Side-chain substitutions in a minibinder against an Asp23/Gls24 family protein

An exposed strand edge beside a helix poses a mixed chemical problem: a binder must satisfy backbone hydrogen bonds, cover nonpolar side chains and accommodate the polar groups around them. The target here, a bacterial Asp23/Gls24 family envelope stress response protein, presented such a site to an 85-residue minibinder. All structures and binding outcomes below were computed by a predictive model, and none was measured.

Target sequence: MNDTIAGNLHVANDVLADMVGNAALECYGVVGMAAPNAADGIAKILPASRLRRGVVVTTTEVGVHVELYVVIEYGTNINTVSQNLVDQVTFALSEYARVPLDGVEVHVQGVKVRK

Starting binder sequence: GKVRINVDLEKIKKMSAEELEELLSKNYESVSEEEFNELVKKVVEEEGEANIFGVRYVKKGKPSRSSFALIKDGEIIAAYSVVEN

Modelled complex:
Amino acid sequence: MNDTIAGNLHVANDVLADMVGNAALECYGVVGMAAPNAADGIAKILPASRLRRGVVVTTTEVGVHVELYVVIEYGTNINTVSQNLVDQVTFALSEYARVPLDGVEVHVQGVKVRK
Amino acid sequence: GKVRINVDLEKIKKMSAEELEELLSKNYESVSEEEFNELVKKVVEEEGEANIFGVRYVKKGKPSRSSFALIKDGEIIAAYSVVEN
Repeated sequence: MNDTIAGNLHVANDVLADMVGNAALECYGVVGMAAPNAADGIAKILPASRLRRGVVVTTTEVGVHVELYVVIEYGTNINTVSQNLVDQVTFALSEYARVPLDGVEVHVQGVKVRK
Repeated sequence: GKVRINVDLEKIKKMSAEELEELLSKNYESVSEEEFNELVKKVVEEEGEANIFGVRYVKKGKPSRSSFALIKDGEIIAAYSVVEN
């Protein structure tokens, strides 16, 4: 019975997604995580229990590819915030995963006033 | 400008950085980062929030790419794209 091996691989990606989501929330200018397919207008902010829905982790031939879906704070520079997110995610993954990083995509889903 | 004005927002939100950059460059002239941010400020001051969609894409061995669109009333009213090393 090999259920443990398959489950471990799946859980590892979910753990990475949670780590990435939490690291993203620590970045200045990030209001919250969002699901990729917000239908109307600006994306709905995901609750803390659902952060991984705003992160997609894929294993590639080169390593790990990460997609983040975020809402940015009004008054910040979107380009700077998105680069800081790439840097923070890259650092978090290198610290914990020790798997080569193939790429990072930061998808901005809207801008909101932080409260 | 007489292009299809209403862009399928759900499709845009699923695009890769390369697809978004191609869509925006084909249909819109890119403004400077400063101009884009000023337009965003004006929209938020008038409406309380801004509908922005975009992606920053970094892949190992390739230059960084960013493409953003400011959306108002279902239309893209400004676009900003850049390639950085």

At the start, the binder's first strand paired with the target strand around Val104 to Val108, while its third helix and other strands met target Tyr74 and Asn77 to Asn79. Every substitution was made in the binder. Each mutant was built from and compared with the reference, meaning the best design up to that point.

(1) E10K+E33I+F68D changed Glu10 in the first helix, which grazed target Ala39; Glu33 in the third helix, which hydrogen-bonded to target Asn77; and Phe68 in the second strand, which rested against target Ile78 and Val108. The mutant was predicted to bind worse. Lys10 met Ala39, but Ile33 lost the hydrogen bond and Asp68 held no lasting contact. A carboxylate facing a nonpolar patch was a plausible cost, though its effect was not isolated.

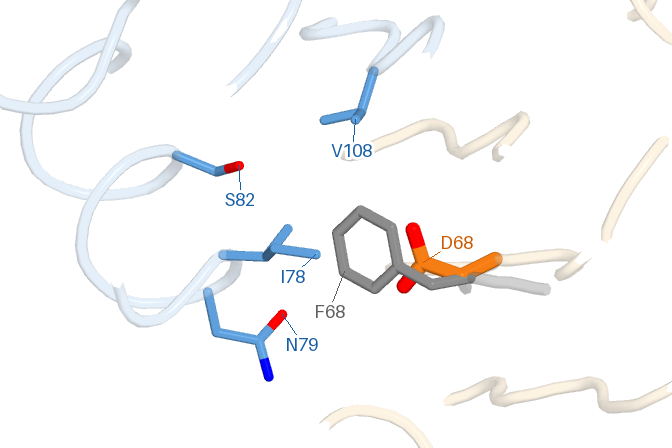
F68D near target Ile78, Asn79 and Val108, with the old side chain in gray, the new one in orange and target residues in blue. Only one of the repeated predictions is pictured each time, with dashes for its possible hydrogen bonds; the text follows the consensus of the predictions, so the two can differ.

(2) N51Y replaced an asparagine that touched target Gly41 and Ile42 from the loop before the first strand. Predicted binding was essentially unchanged, and the reference was kept. Tyrosine touched the same residues, so its ring apparently added little.

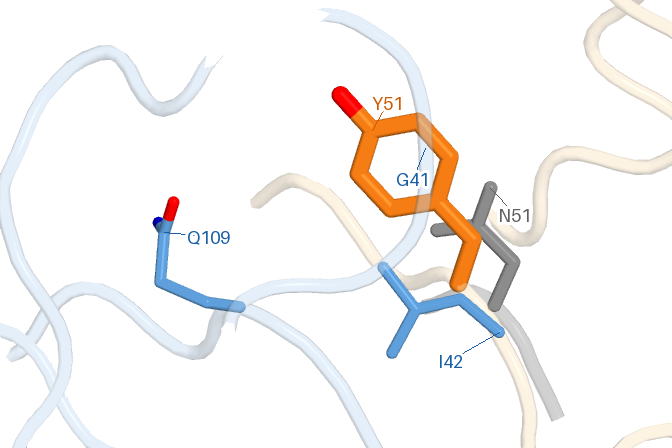
N51Y beside target Gly41, Ile42 and Gln109.

(3) N51Q lengthened that same asparagine, next to target Gly41 and Ile42, by a methylene group. This was computed to be favorable and was carried forward. Gln51 kept the packing and hydrogen-bonded to the Gly41 backbone, probably because its amide reached farther.

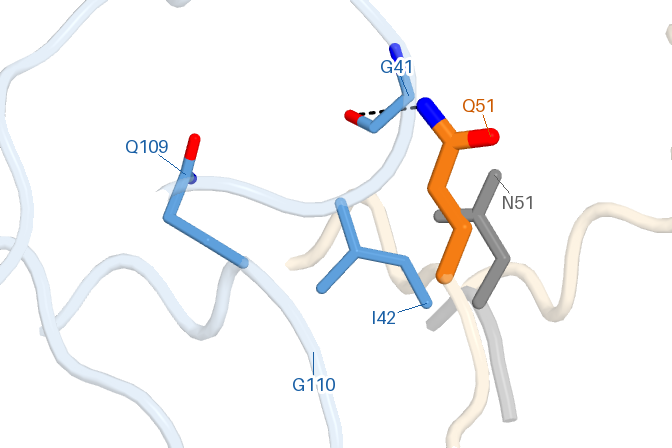
N51Q with target Gly41, Ile42, Gln109 and Gly110.

(4) Y57V exchanged a first-strand tyrosine that lay against target Glu105. The mutant was predicted to bind better and became the reference. Val57 still touched Glu105, so the local contacts offered no clear explanation, although valine's preference for strand conformations may have helped.

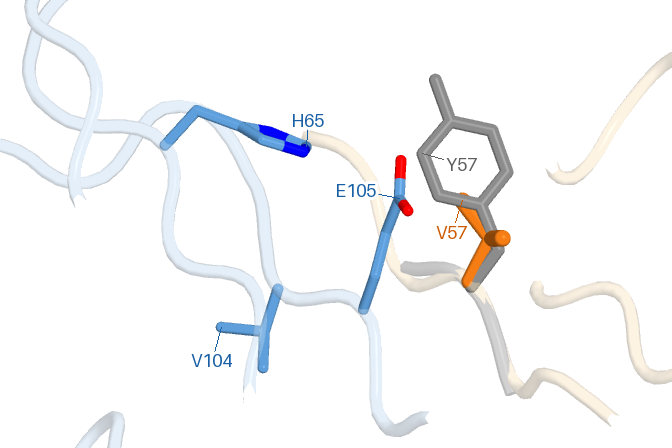
Y57V near target His65, Val104 and Glu105.

(5) V57R placed a positive charge where the new valine met target Glu105. The substitution was predicted to be harmless but brought no gain, and valine stayed. Arg57 lay against Glu105 without forming a salt bridge, which may be why the opposite charges conferred no advantage.

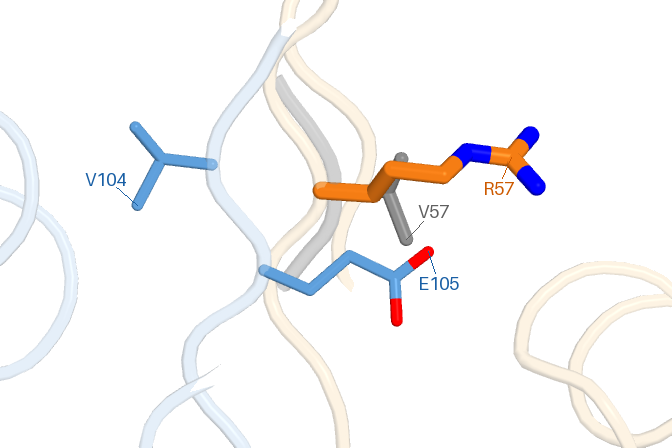
V57R alongside target Val104 and Glu105.

(6) V58A trimmed a first-strand valine that touched target Val86 and shared a backbone hydrogen bond with target Val104. The change was computed to be roughly neutral and was not retained. Alanine preserved both interactions, which seemed sufficient in this reference.

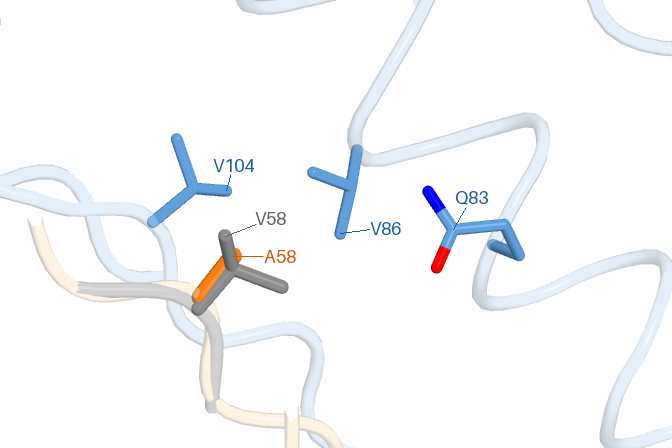
V58A with target Gln83, Val86 and Val104.

(7) G54A added a methyl group to a first-strand glycine whose backbone paired with target Val108. It was predicted to be harmful. Ala54 kept the pairing and pressed against Val108, while binder Phe68 lost contact with that residue. The methyl may have competed with the ring for space.

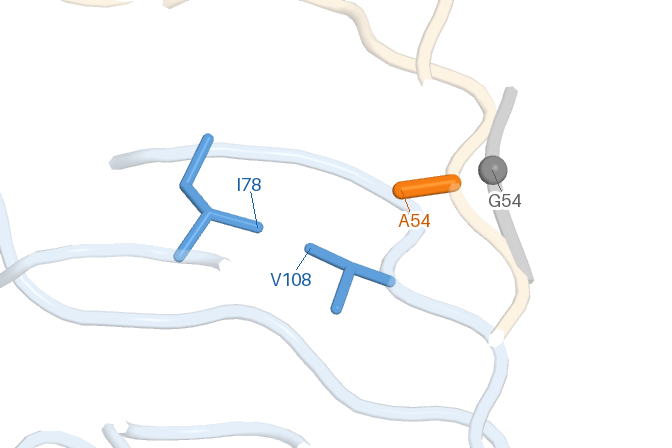
G54A next to target Ile78 and Val108.

(8) V44A shortened a third-helix valine that contacted target Tyr74 and Val111. The mutant was predicted to bind worse. Ala44 reached only Tyr74, probably leaving this nonpolar surface less well covered.

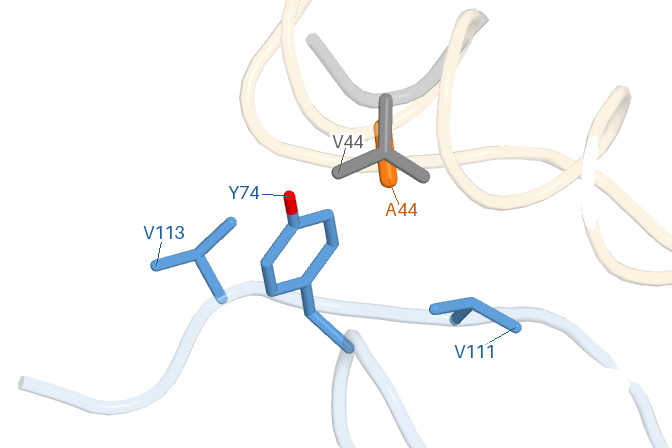
V44A near target Tyr74, Val111 and Val113.

(9) E10K+I52V+F53Y altered Glu10, which skimmed target Ala39, and neighboring positions in the first strand. There, Ile52 touched target Val108 and Gly110 and paired with the backbone of target Gln109, while Phe53 only brushed Val108. The combination was computed to be favorable, and all three substitutions were carried forward. Val52 nestled among target Ile78, Val108 and Val111 and paired with Gly110. Tyr53 met Gln109 and hydrogen-bonded to the backbone of target Gly41, whereas Lys10 had no persistent partner. The strand changes seemed the likelier contributors, but neither could be credited alone.

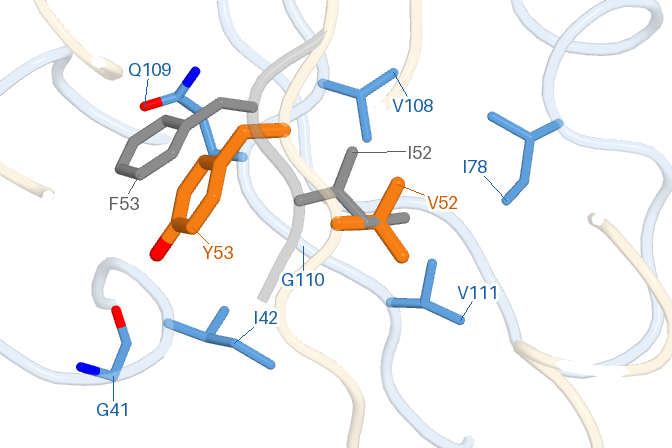
I52V+F53Y among target Gly41, Ile78 and Val108 to Val111.

(10) K10F+Y53T+R56M replaced the unengaged Lys10, the Tyr53 that met target Gly41 and Gln109, and Arg56 of the first strand. That arginine hydrogen-bonded to target Asn79 and Gln83, lay along target Ser82 and Gln83, and paired with the backbone of target Val106. The mutant was predicted to bind worse. Phe10 and Thr53 made only glancing contacts, and Met56 retained packing and backbone pairing. The side-chain hydrogen bonds lost at binder positions 53 and 56 were a likely cause.

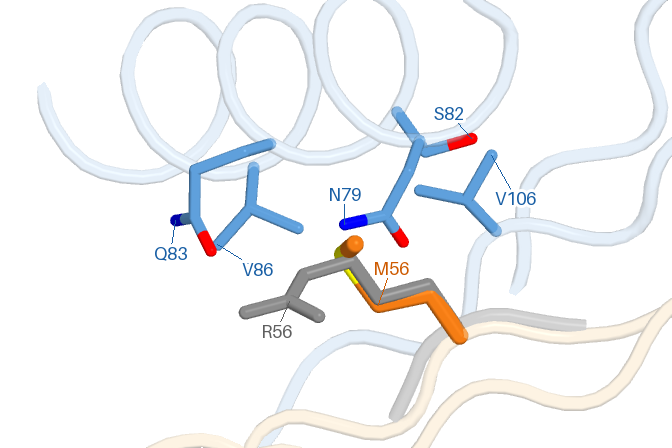
R56M with target Asn79, Ser82, Gln83 and Val106.

(11) R56M alone removed the arginine that bridged target Asn79 and Gln83. This mutant was predicted to bind far worse. Methionine touched both residues but hydrogen-bonded to neither, suggesting that these amides needed a polar partner. Binder Lys13 also lost its bond to target Gly41, and binder Lys59 and Lys60 lost their hold on target Asp102. Why the preceding triple mutant suffered less remained unclear.

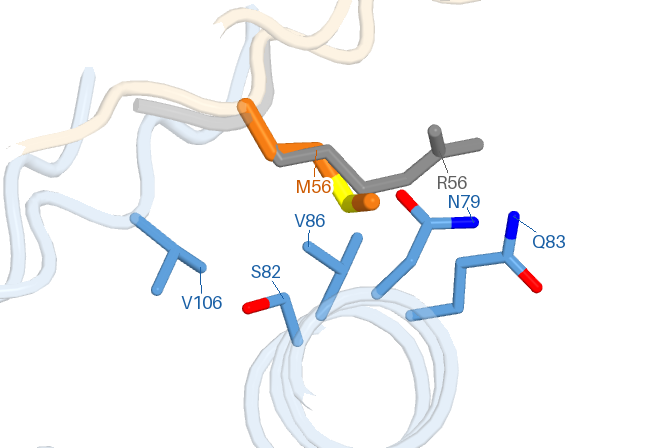
R56M beside target Asn79, Ser82, Gln83 and Val86.

(12) Q51K changed the loop glutamine, which in the current reference touched target Ile42 but no longer bonded to target Gly41. The substitution was computed to be unfavorable. Lys51 also touched Ile42, so the contacts did not account for the decline.

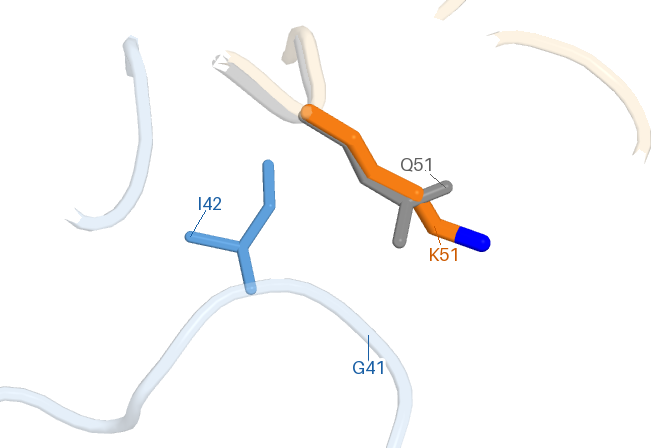
Q51K near target Gly41 and Ile42.

(13) E49F+V52I+V58I enlarged three side chains. Loop residue Glu49 had touched target Ile42 and Lys112; Val52 had met target Ile78, Val108 and Val111; and Val58 had rested on target Val86. The set was predicted to be very harmful. Phe49 lost Ile42, while Ile58 kept the valine's contacts. Ile52 lost Ile78 and Val111, and its backbone bond moved from target Gly110 back to Gln109. That shift suggested a poorer fit, though the other substitutions may have shared the blame.

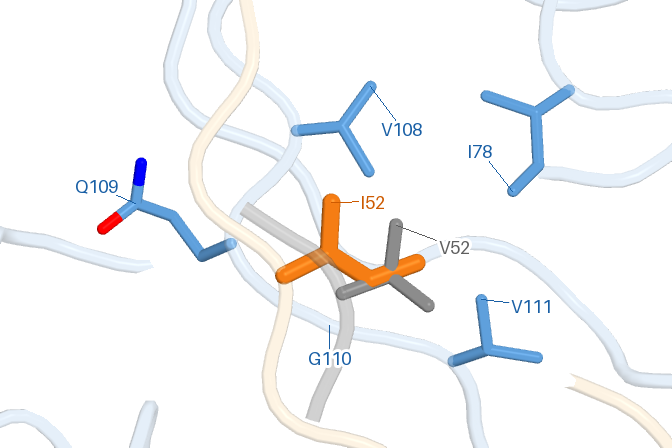
V52I amid target Ile78 and Val108 to Val111.

(14) V52H put an imidazole where valine sat among target Ile78, Val108 and Val111. It was computed to be strongly unfavorable. His52 kept those contacts, but binder Asn37 and Val40 lost their interactions with Ile78. The larger, more polar ring probably suited this nonpolar cluster badly and disturbed the binder's adjacent helix.

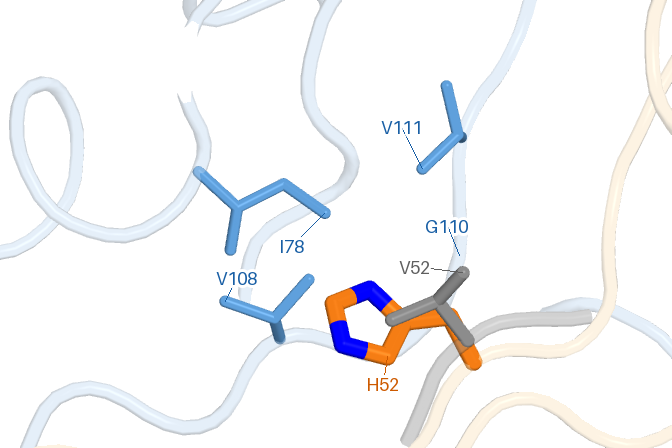
V52H with target Ile78, Val108, Gly110 and Val111.

(15) E33R reversed the charge of the third-helix glutamate that touched and hydrogen-bonded to target Asn77. The mutant was predicted to bind much worse. Arg33 lay against target Asn79 instead, binder Asn37 lost its interactions with target Asn77 and Ile78, and binder Ser66 lost its bond to Asn79. Glutamate, a hydrogen-bond acceptor, appeared to support a polar network that arginine could not.

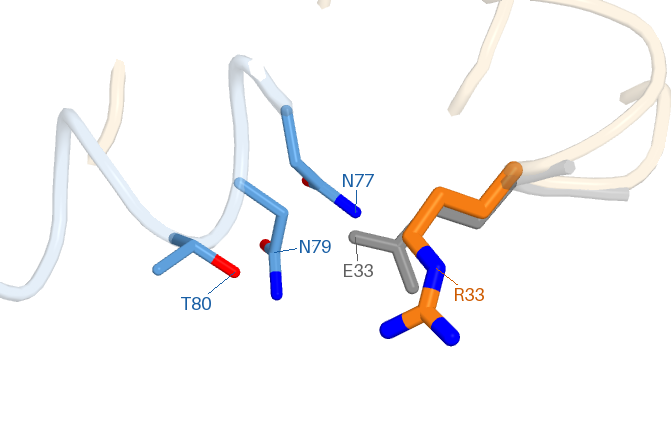
E33R near target Asn77, Asn79 and Thr80.

(16) R56L introduced a branched hydrocarbon in place of the arginine bonded to target Asn79 and Gln83. It was predicted to be harmful. Leu56 kept the backbone pairing and touched target Ser82 and Gln83 but could form no side-chain hydrogen bonds. As with methionine, packing alone seemed insufficient.

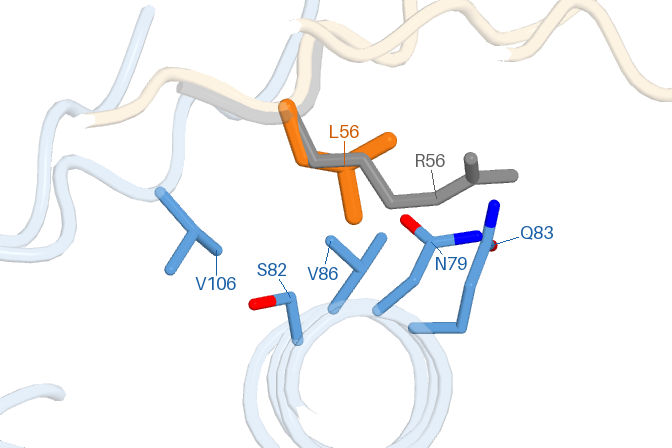
R56L alongside target Asn79, Ser82, Gln83 and Val106.

(17) V52M gave a longer, flexible side chain to the position facing target Ile78, Val108 and Val111. The mutant was predicted to bind worse. Met52 touched the same residues but lost the backbone bond to target Gly110, and binder Tyr53 lost contact with target Gln109. The extra length probably disturbed the strand pairing.

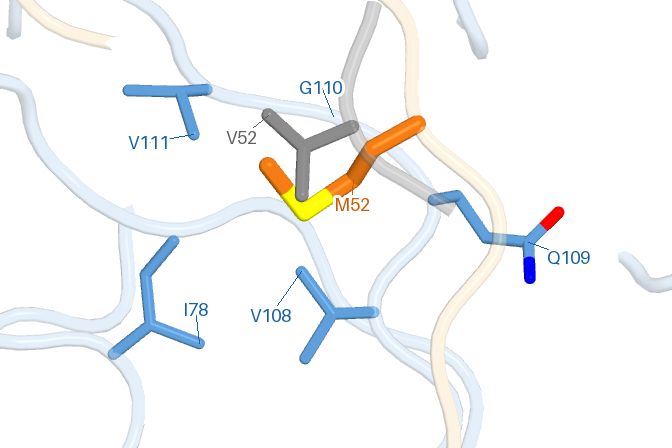
V52M among target Ile78 and Val108 to Val111.

(18) V58A was made again in the current reference, where Val58 still touched target Val86 and paired with target Val104. This time it was computed to be unfavorable. Ala58 kept both interactions, although binder Lys59 lost contact with target Asp102. The contrast with mutant 6 was not clearly explained, and tolerance of alanine may have depended on the rest of the sequence.

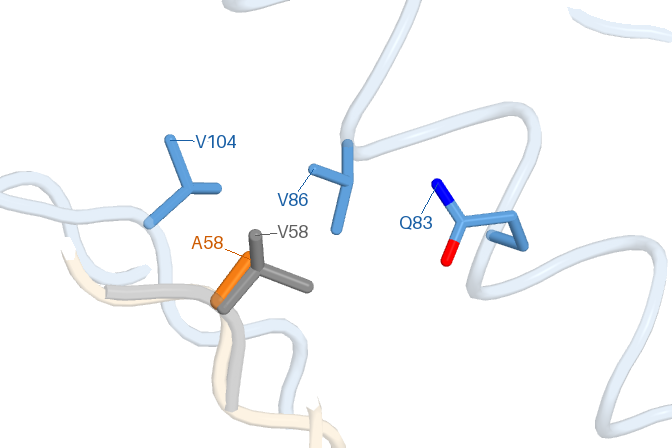
V58A beside target Gln83, Val86 and Val104.

(19) V82K replaced a third-strand valine that scarcely reached target Asn79. The substitution was predicted to be harmful. Lys82 likewise made only marginal contact, and binder Phe68 no longer touched Asn79, so the cost may have been indirect.

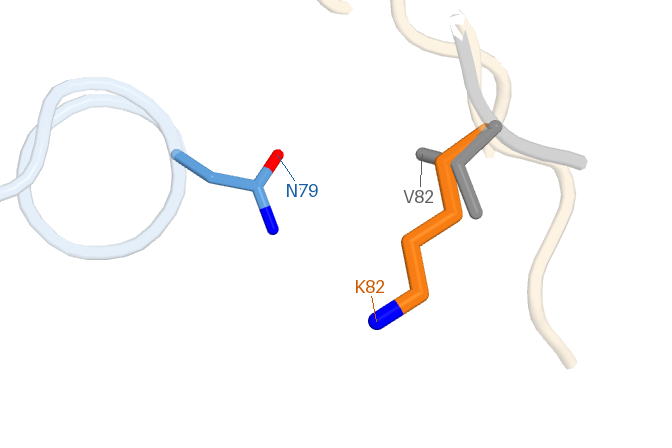
V82K near target Asn79.

The best design overall was mutant 9, which carried E10K+N51Q+I52V+F53Y+Y57V relative to the start. It was predicted to bind far better than the starting design, and its interface was modelled with confidence.

Final binder sequence: GKVRINVDLKKIKKMSAEELEELLSKNYESVSEEEFNELVKKVVEEEGEAQVYGVRVVKKGKPSRSSFALIKDGEIIAAYSVVEN

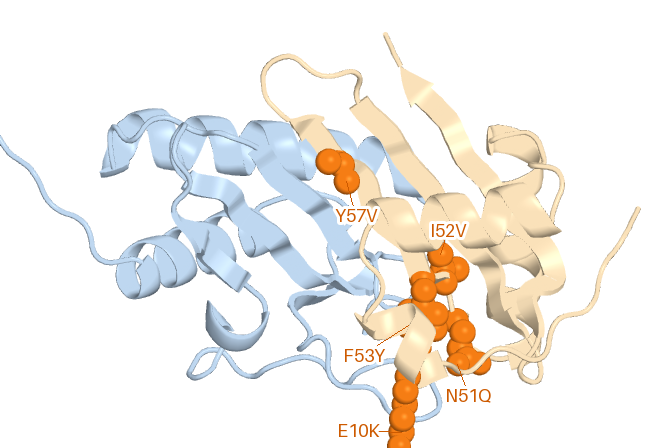
The final complex, with the target in pale blue, the binder in pale orange and side chains that differ from the start as orange spheres.

Taken together, the predictions favored a binder whose backbone, from positions 50 to 60, paired with the target between Val111 and Asp102. Along this stretch they favored compact valine at 52 against target Ile78, Val108 and Val111, glycine at 54, and arginine at 56 to hydrogen-bond with target Asn79 and Gln83. Glutamine at binder position 51 and valine at 57 each helped, and valine was the safer choice at 58. Tyrosine at 53 reached the target backbone, though its benefit was never isolated.

Beyond the strand, the predictions favored binder Glu33 as a partner for target Asn77 and binder Val44 as nonpolar cover for target Tyr74 and Val111. Binder Phe68 probably served a similar role over target Ile78 and Val108. On the binder, they disfavored larger residues at 52, nonpolar replacements at 56, alanine at 44 or 54, arginine at 33, and lysine at 51 or 82.